Design review of a minibinder against a Persicirhabdus sediminis proteinase inhibitor

The target was the intracellular proteinase inhibitor of Persicirhabdus sediminis, possibly a single domain of the full protein. Its site was a patch of strands and adjoining loops, addressed by a 65-residue helical minibinder. All structures and outcomes described here were computed, not measured in an assay.

Target sequence: MLWIFRGIFWGGVEFVDHQESISSELTSQRENDGKQVFIYQINNQTKYKWEDLVYTLKVYDDKDELLDVYNGKEYSWAVQPNSTGLISIKPSDLAVGARYEFEITDLRTSLY

Starting binder sequence: DEEFLEAFDPAVVRALLELSDDNFFNFLRQNYLDEGFYQRLRARFDREGLTVREVIEIIRERLAQ

Structure prediction before any mutation:
Amino acid sequence: MLWIFRGIFWGGVEFVDHQESISSELTSQRENDGKQVFIYQINNQTKYKWEDLVYTLKVYDDKDELLDVYNGKEYSWAVQPNSTGLISIKPSDLAVGARYEFEITDLRTSLY
Amino acid sequence: DEEFLEAFDPAVVRALLELSDDNFFNFLRQNYLDEGFYQRLRARFDREGLTVREVIEIIRERLAQ
């Protein structure tokens, strides 16, 4: 039986190890005079509180070609264990397209 | 953002009403102009036992002025 010390050195909780238990869904999208607001639900099916949301929002035209990419960071955003949170995204100059892909790229656990 | 709150559609309101208190106030903090107002509203919520719906109405009334 092989015994490994990896767990001892890696006391932290990493998003990449839990990303399949964290999902997102568009709740609302509005456009007014070129300004866009997106509201996403983020479902946290883990026992951890997550903070410091890092994400991308990609925009595609009606031919599925990439028009734009918005990279966002919300360092005061958080979601409680085993619950759903909301995030409001207001990109200043994002192209208006036909299809949007929101992806969480990183989160950090709250130590307290 | 005050403009954001005035533009709440039914889907967003419905989602807000289903959040835990902590997640609801986290969302408000992200979208509010003033940290001081957020802290006072949160304290009032806890002290007076307000509902999330009552908080939404307080915000709407303030924005209508």

In the starting model, the binder's first helix lay against the target's Ile39 and Leu86. The second helix ran along the target's loop from Ser76 to Gln80 and the strand from Ser83 to Ser88. Each design was made from the best sequence so far, called the parent sequence, and compared with it.

The first design was A11G+Q30F. The binder's Ala11, in the first helix, had only grazed the target's Thr27, while Gln30, in the second, hydrogen-bonded to the target's Ser76 and rested against Trp77. The predicted association was strongly disfavored relative to the parent sequence, and the pair was dropped. No reliable bound arrangement emerged. Phenylalanine cannot make glutamine's side-chain hydrogen bonds and glycine tends to destabilize helices, so either mutation could have been responsible.

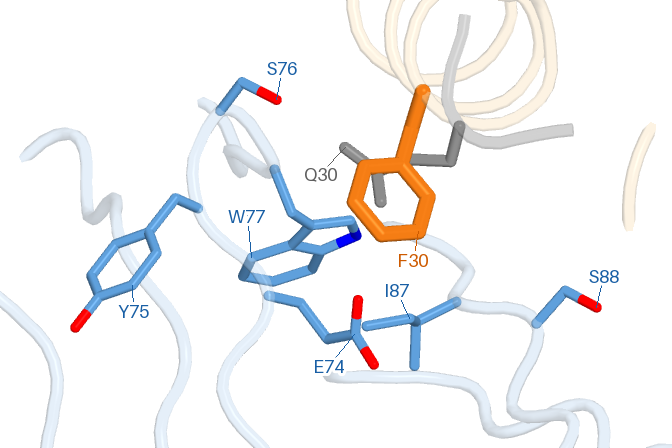
Q30F near the target's Ser76, Trp77 and Ser88, with the old side chain in gray, the new one in orange and target residues in blue. These views use one predicted model apiece and draw its polar contacts as dashes; the text follows the consensus of the predictions, so the two can differ.

A7I changed a residue in the binder's N-terminal loop that had no steady target contact. In silico, the mutation raised affinity, and this design became the parent sequence. Ile7 made no steady contact either, but the binder's Phe4 now met the target's Arg30, and its Glu6 met the target's Ser88. Some contacts of the binder's Leu19, Phe27 and Asn31 were lost. The branched side chain may have helped indirectly by restricting the loop's shape.

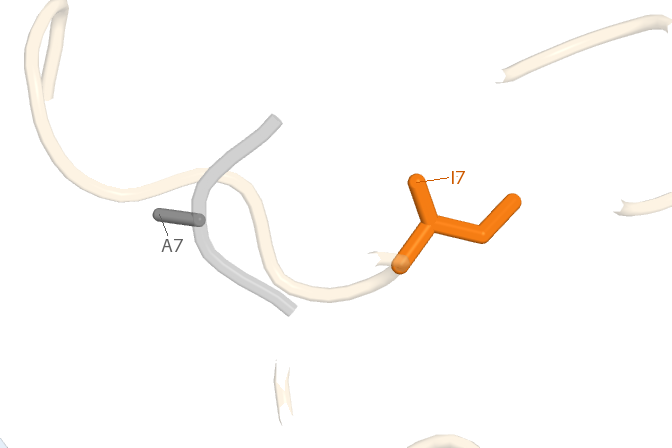
A7I, with the old binder laid onto the new pose and no target residue close enough to be drawn.

L5S replaced another residue in that loop with no lasting hold on the target. Judged against the parent sequence, it conferred essentially no change in predicted binding and was not kept. Ser5 formed a hydrogen bond to the target's Arg30, while the binder's Glu6 stopped packing against Ser88. An exposed hydrogen bond competes with water, which may be why this one added so little.

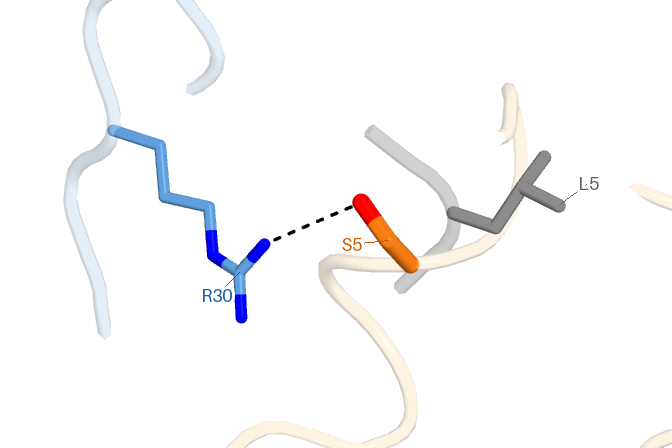
L5S beside the target's Arg30.

L5S+Y38R combined that mutation with one in the binder's third helix, where Tyr38, like Leu5, had no steady target contact. The modeled complex suggested tighter binding, and both mutations entered the parent sequence. Ser5 again bonded to the target's Arg30, and Arg38 stayed out of the interface. The binder's Glu6 gained the target's Val37, Phe27 gained Ile87, and Arg29 bonded to the backbone of Ser76, while Phe4 lost its contacts. Since L5S alone had been neutral, Y38R probably mattered, by itself or together with Ser5, though it made no contact that would explain why.

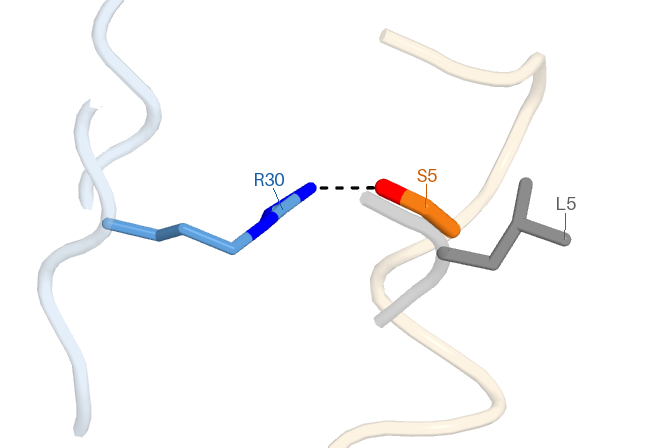
L5S, from the L5S+Y38R design, beside the target's Arg30.

V12P+L16I altered the binder's first helix, where Val12 lay against the target's Ile39 and Leu16 against Leu86. Under these mutations, predicted affinity went down, and the parent sequence stayed. Pro12 sat against the target's Thr27 and Ser28 instead, and Ile16 only brushed Leu86. The binder's Pro10 moved into contact, while Glu6 lost the target's Val37 and Ile39 and its hydrogen bond to Ser88. Proline may have reshaped the helix, or isoleucine may have fitted Leu86 less well.

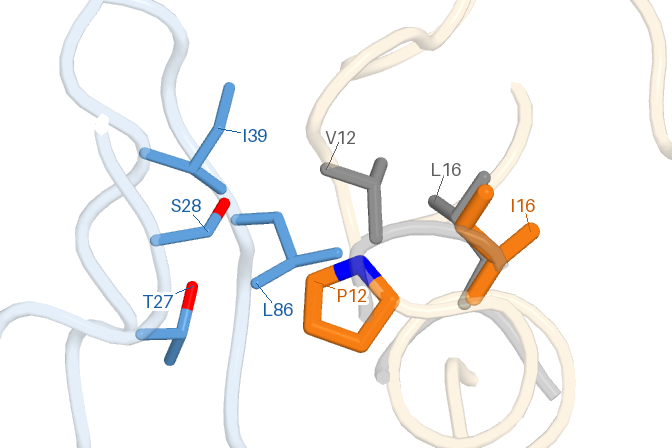
V12P+L16I with the target's Thr27, Ser28, Ile39 and Leu86.

F27V changed the aromatic residue in the binder's second helix that covered the target's Ile39, Leu86, Ile87 and Ser88. The variant was predicted to be strongly affinity-lowering and was set aside. It could not be placed on the target with confidence. Valine is hydrophobic but probably too short to span this patch.

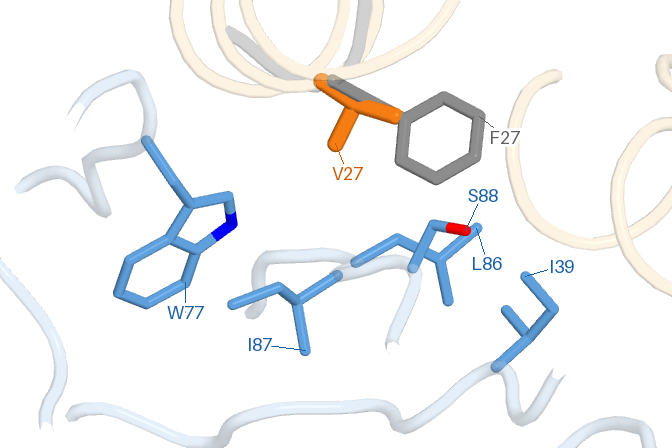
F27V laid onto the earlier design's pose, near the target's Ile39, Leu86, Ile87 and Ser88.

F27I put a somewhat larger aliphatic residue in place of the same ring over the target's strands. For the binder carrying it, the computed association was heavily disfavored, and Phe27 was retained. Again there was no dependable pose. Hydrophobicity alone did not seem sufficient: isoleucine lacks the broad, flat face of phenylalanine and, like valine, branches close to the helix backbone.

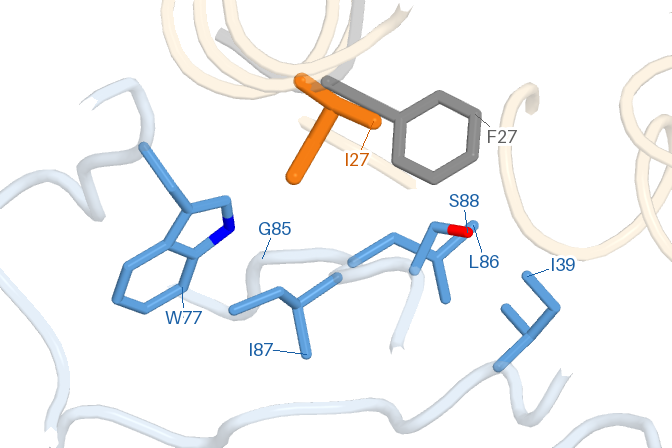
F27I laid onto the earlier design's pose, near the target's Ile39, Trp77, Leu86 and Ser88.

F27K exchanged that ring, and its packing around the target's Leu86, for a long, charged side chain. In silico, affinity fell sharply, so the parent sequence was unchanged. The model found no convincing complex. Lysine has reach but would bring a charge onto a largely nonpolar surface. All three replacements were consistent with a need for the size and shape of the ring.

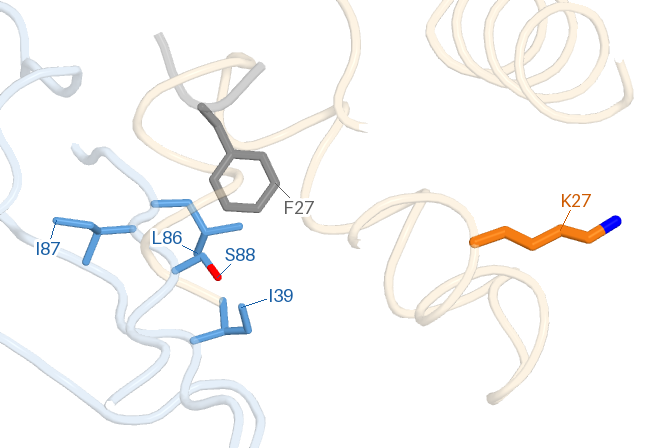
F27K laid onto the earlier design's pose, near the target's Ile39, Leu86, Ile87 and Ser88.

V12L+N23S changed the binder's Val12, which touched the target's Ile39, and Asn23 in the second helix. Asn23 hydrogen-bonded to the target's Ser83 and the backbones of Gln80 and Thr84, and nestled against Val79, Gln80 and Gly85. Judged against the parent sequence, the pair conferred greatly diminished predicted binding and was discarded. The binder's position was left uncertain. Serine was probably too short to bridge asparagine's partners, although crowding by Leu12 could not be excluded.

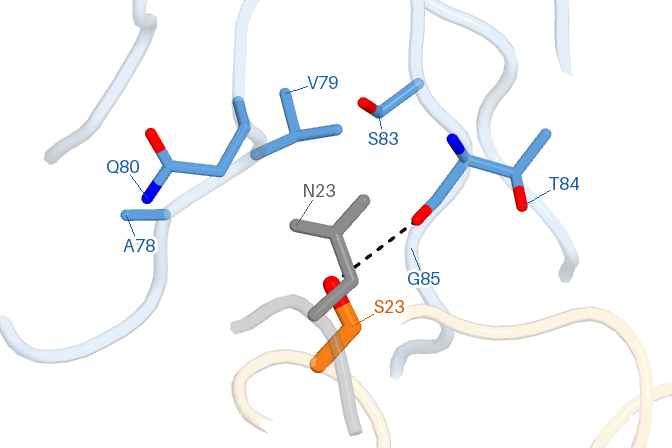
N23S near the target's Val79, Gln80, Ser83, Thr84 and Gly85.

L16M+N26Q replaced the binder's Leu16, which rested on the target's Leu86, and Asn26, which lay against the target's Ala78 and bonded to its backbone. The modeled complex suggested much looser binding, and neither mutation was kept. Met16 made only glancing contact with Leu86. Gln26 bonded to the backbone of the target's Ser76 and touched Trp77 and Ala78, while the binder's Arg29 lost its own bond to Ser76 and Glu6 lost its bond to Ser88. The two flexible side chains may have disturbed a close fit, but their effects could not be separated.

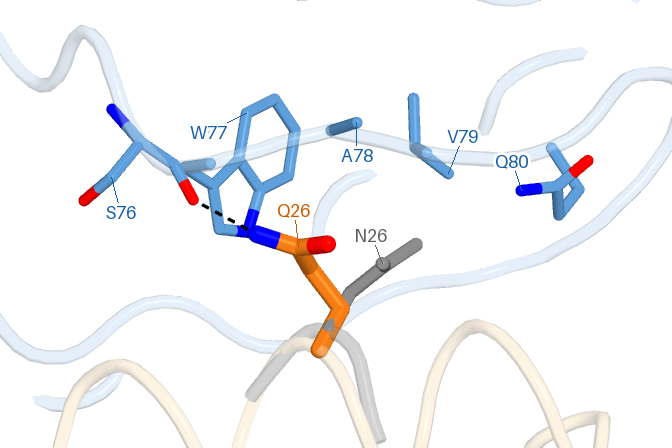
N26Q beside the target's loop from Ser76 to Gln80.

E6I+L16F changed the same leucine over the target's Leu86, together with the binder's Glu6. This loop glutamate lay across the target's Val37 and Ile39, hydrogen-bonded to Ser88 and formed a salt bridge with Lys90. Under the two mutations, computed affinity went down, and the parent sequence stood. Phe16 still packed against Leu86. Ile6 spread over the target's Ser28, Gln29, Arg30, Val37 and Ile39 but made neither polar interaction. The broader packing may not have repaid that loss, though Phe16 could also have contributed.

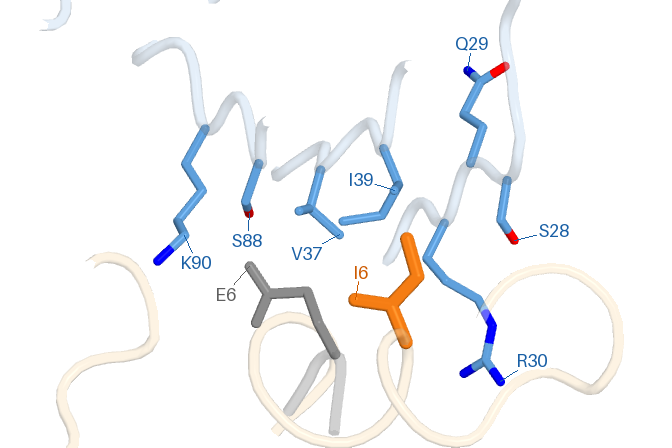
E6I with the target's Arg30, Val37, Ile39, Ser88 and Lys90.

F27V+Q30L altered neighboring turns of the binder's second helix. Phe27 covered the patch around the target's Leu86, and Gln30 by now bonded to the target's Glu74 and the backbone of Ser88 while leaning on Trp77. This variant was predicted to be severely affinity-lowering and was not carried forward. No trustworthy pose was obtained. F27V alone had done the same, so the result showed only that Leu30 did not rescue it.

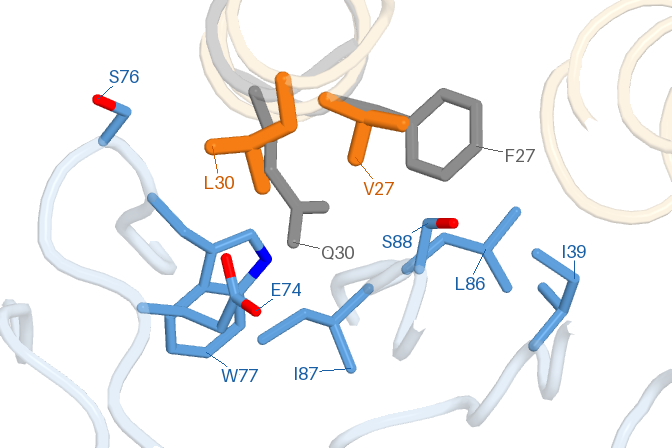
F27V+Q30L laid onto the earlier design's pose, near the target's Ile39, Glu74, Trp77, Leu86 and Ser88.

F4M+R29G replaced the binder's Phe4, now without a steady target contact, and Arg29, which bonded to the backbone of the target's Ser76. The predicted association was on par with that of the parent sequence, which was retained. Neither new residue engaged the target consistently. The binder's Asn26 took over the bond to Ser76 and touched Trp77, while Gln30 lost its links to the target's Glu74 and Ser88. The contacts along this edge appeared to be partly interchangeable.

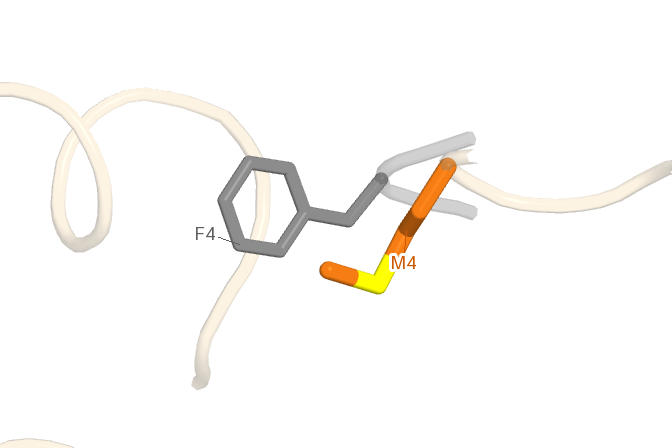
F4M, with no target residue close enough to be drawn.

E6A shortened the binder's glutamate that reached across the target's Val37 and Ile39 to Ser88 and Lys90. In silico, it lowered affinity markedly, and Glu6 stayed. Ala6 scarcely reached the target's Arg30, Val37 and Ile39. The binder's Glu3 formed a substitute salt bridge with Lys90, but this did not make up the difference. Glu6 therefore probably offered more than charge, combining nonpolar packing with a well-placed carboxylate.

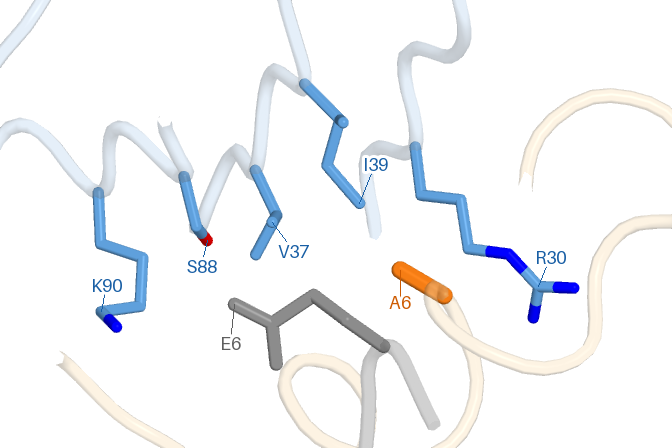
E6A with the target's Arg30, Val37, Ile39, Ser88 and Lys90.

N23D turned the binder's amide that bonded to the target's Gln80, Ser83 and Thr84 into a carboxylate of nearly the same shape. Judged against the parent sequence, it conferred diminished predicted binding and was left out. Asp23 kept the bonds to Ser83 and the Gln80 backbone but lost the one to the Thr84 backbone, and the binder's Phe27 slipped off the target's Ile87 and Ser88. The likely cause was that asparagine both donates and accepts hydrogen bonds, whereas charged aspartate only accepts them and is costlier to bury.

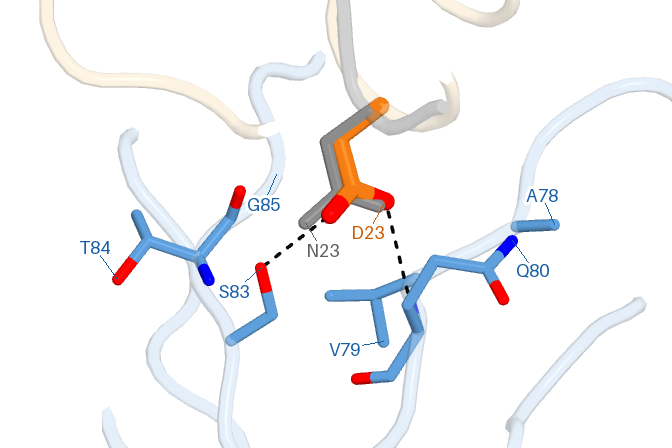
N23D with the target's Val79, Gln80, Ser83 and Thr84.

N26L+Y32L replaced the binder's Asn26, which touched the target's Ala78 and bonded to its backbone, and Tyr32, a loop residue with no steady target contact. The modeled complex suggested that the pair tightened binding, and it became the parent sequence. Leu26 gave up the hydrogen bond and packed against the target's Ala78 and Gln80, while Leu32 remained uninvolved. The binder's Glu6 regained packing on Ser88, and Asn31 lost a bond there. Leucine suits helices and may have covered the target's loop better than an amide did, but an indirect benefit from Y32L was also possible.

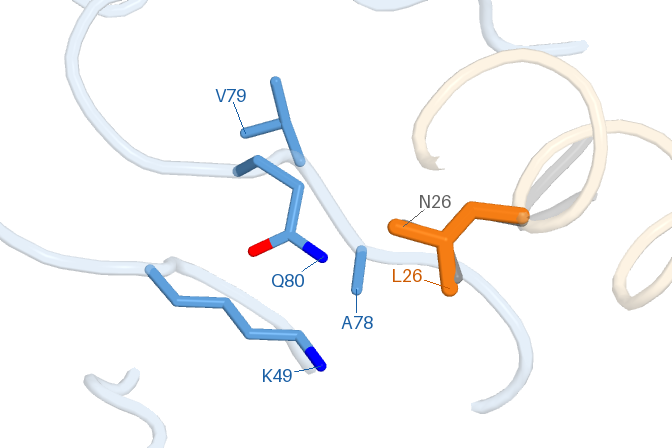
N26L with the target's Lys49, Ala78, Val79 and Gln80.

E6D+N23F changed the binder's Glu6, which reached the target's Ser88 and Lys90, and Asn23, which bonded to the target's Gln80, Ser83 and Thr84. Under these mutations, predicted affinity went down steeply, and both were rejected. The complex had no well-defined arrangement. Aspartate keeps the charge with less reach, and phenylalanine puts a bulky ring where an amide had made hydrogen bonds, so either might have sufficed.

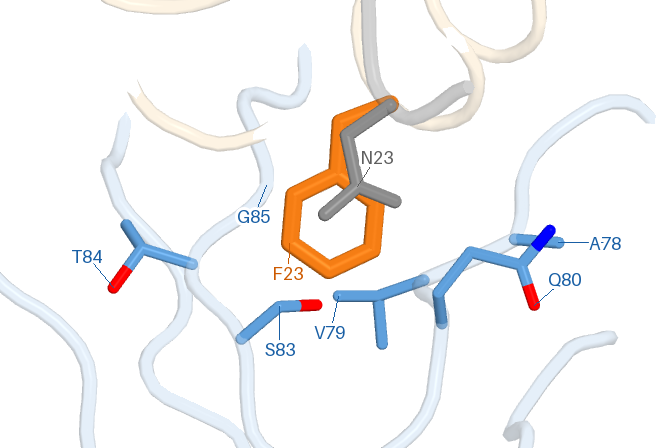
N23F laid onto the earlier design's pose, near the target's Gln80, Ser83, Thr84 and Gly85.

N23A removed the binder's amide from its place among the target's Gln80, Ser83, Thr84 and Gly85. The variant was computed to be strongly affinity-lowering, and Asn23 was kept. Ala23 only skimmed Thr84, and the binder's Asp22 and Leu26 both lost contact with the target's Gln80. This single mutation suggested that the asparagine's hydrogen bonds also held the neighboring helix residues against the target's loop.

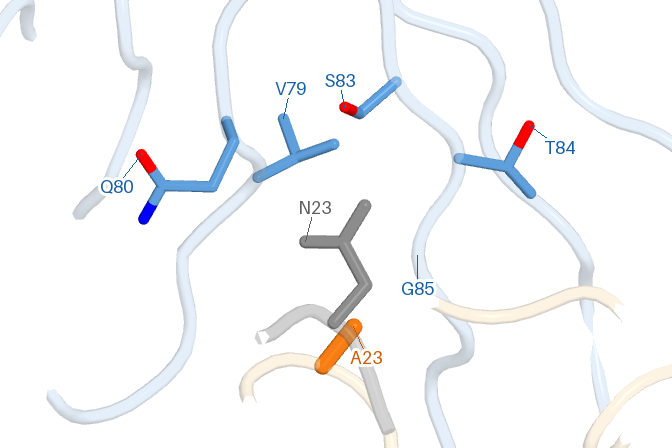
N23A with the target's Val79, Gln80, Ser83, Thr84 and Gly85.

The best design overall carried L5S+A7I+N26L+Y32L+Y38R. It was predicted to bind far better than the starting sequence, with a confidently modeled interface. Of these five positions, only Leu26 made steady target contact in the final model, so part of the gain was probably indirect.

Final binder sequence: DEEFSEIFDPAVVRALLELSDDNFFLFLRQNLLDEGFRQRLRARFDREGLTVREVIEIIRERLAQ

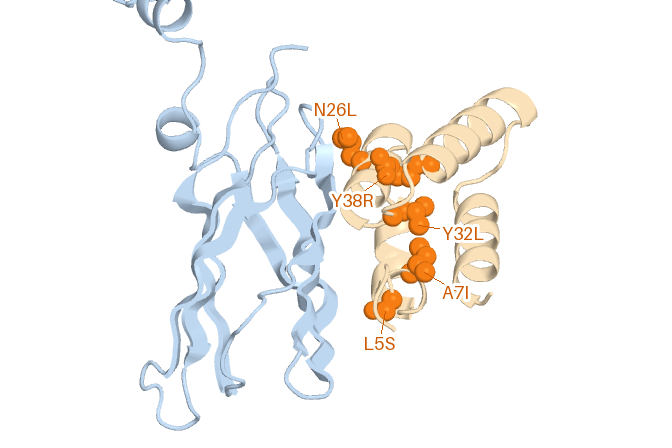
The whole final complex, with the target in pale blue, the binder in pale orange and the side chains that differ from the start as orange spheres.

The predictions favored a binder built around three positions. Position 27 called for an aromatic ring over the target's Leu86, Ile87 and Ser88, and valine, isoleucine and lysine were all poor substitutes. Position 23 called for asparagine, a compact donor and acceptor for the target's Ser83 and the backbones of Gln80 and Thr84; even aspartate fell short. Position 6 called for glutamate, long enough to cross the target's Val37 and Ile39 and reach Ser88 and Lys90.

Around these, the favored design kept Val12 on the target's Ile39, Ala15 and Leu16 on Leu86, Leu26 on Ala78 and Gln80, and Gln30 beside Glu74, Trp77 and Ser88. Those preferences were less certain, because these positions were changed only in pairs or not at all. Positions 4, 5 and 29 looked tolerant, and residues outside the interface were worth varying. The predictions argued against shrinking the three central side chains, adding charge at position 23 or 27, or relying on a nearby salt bridge to replace Glu6.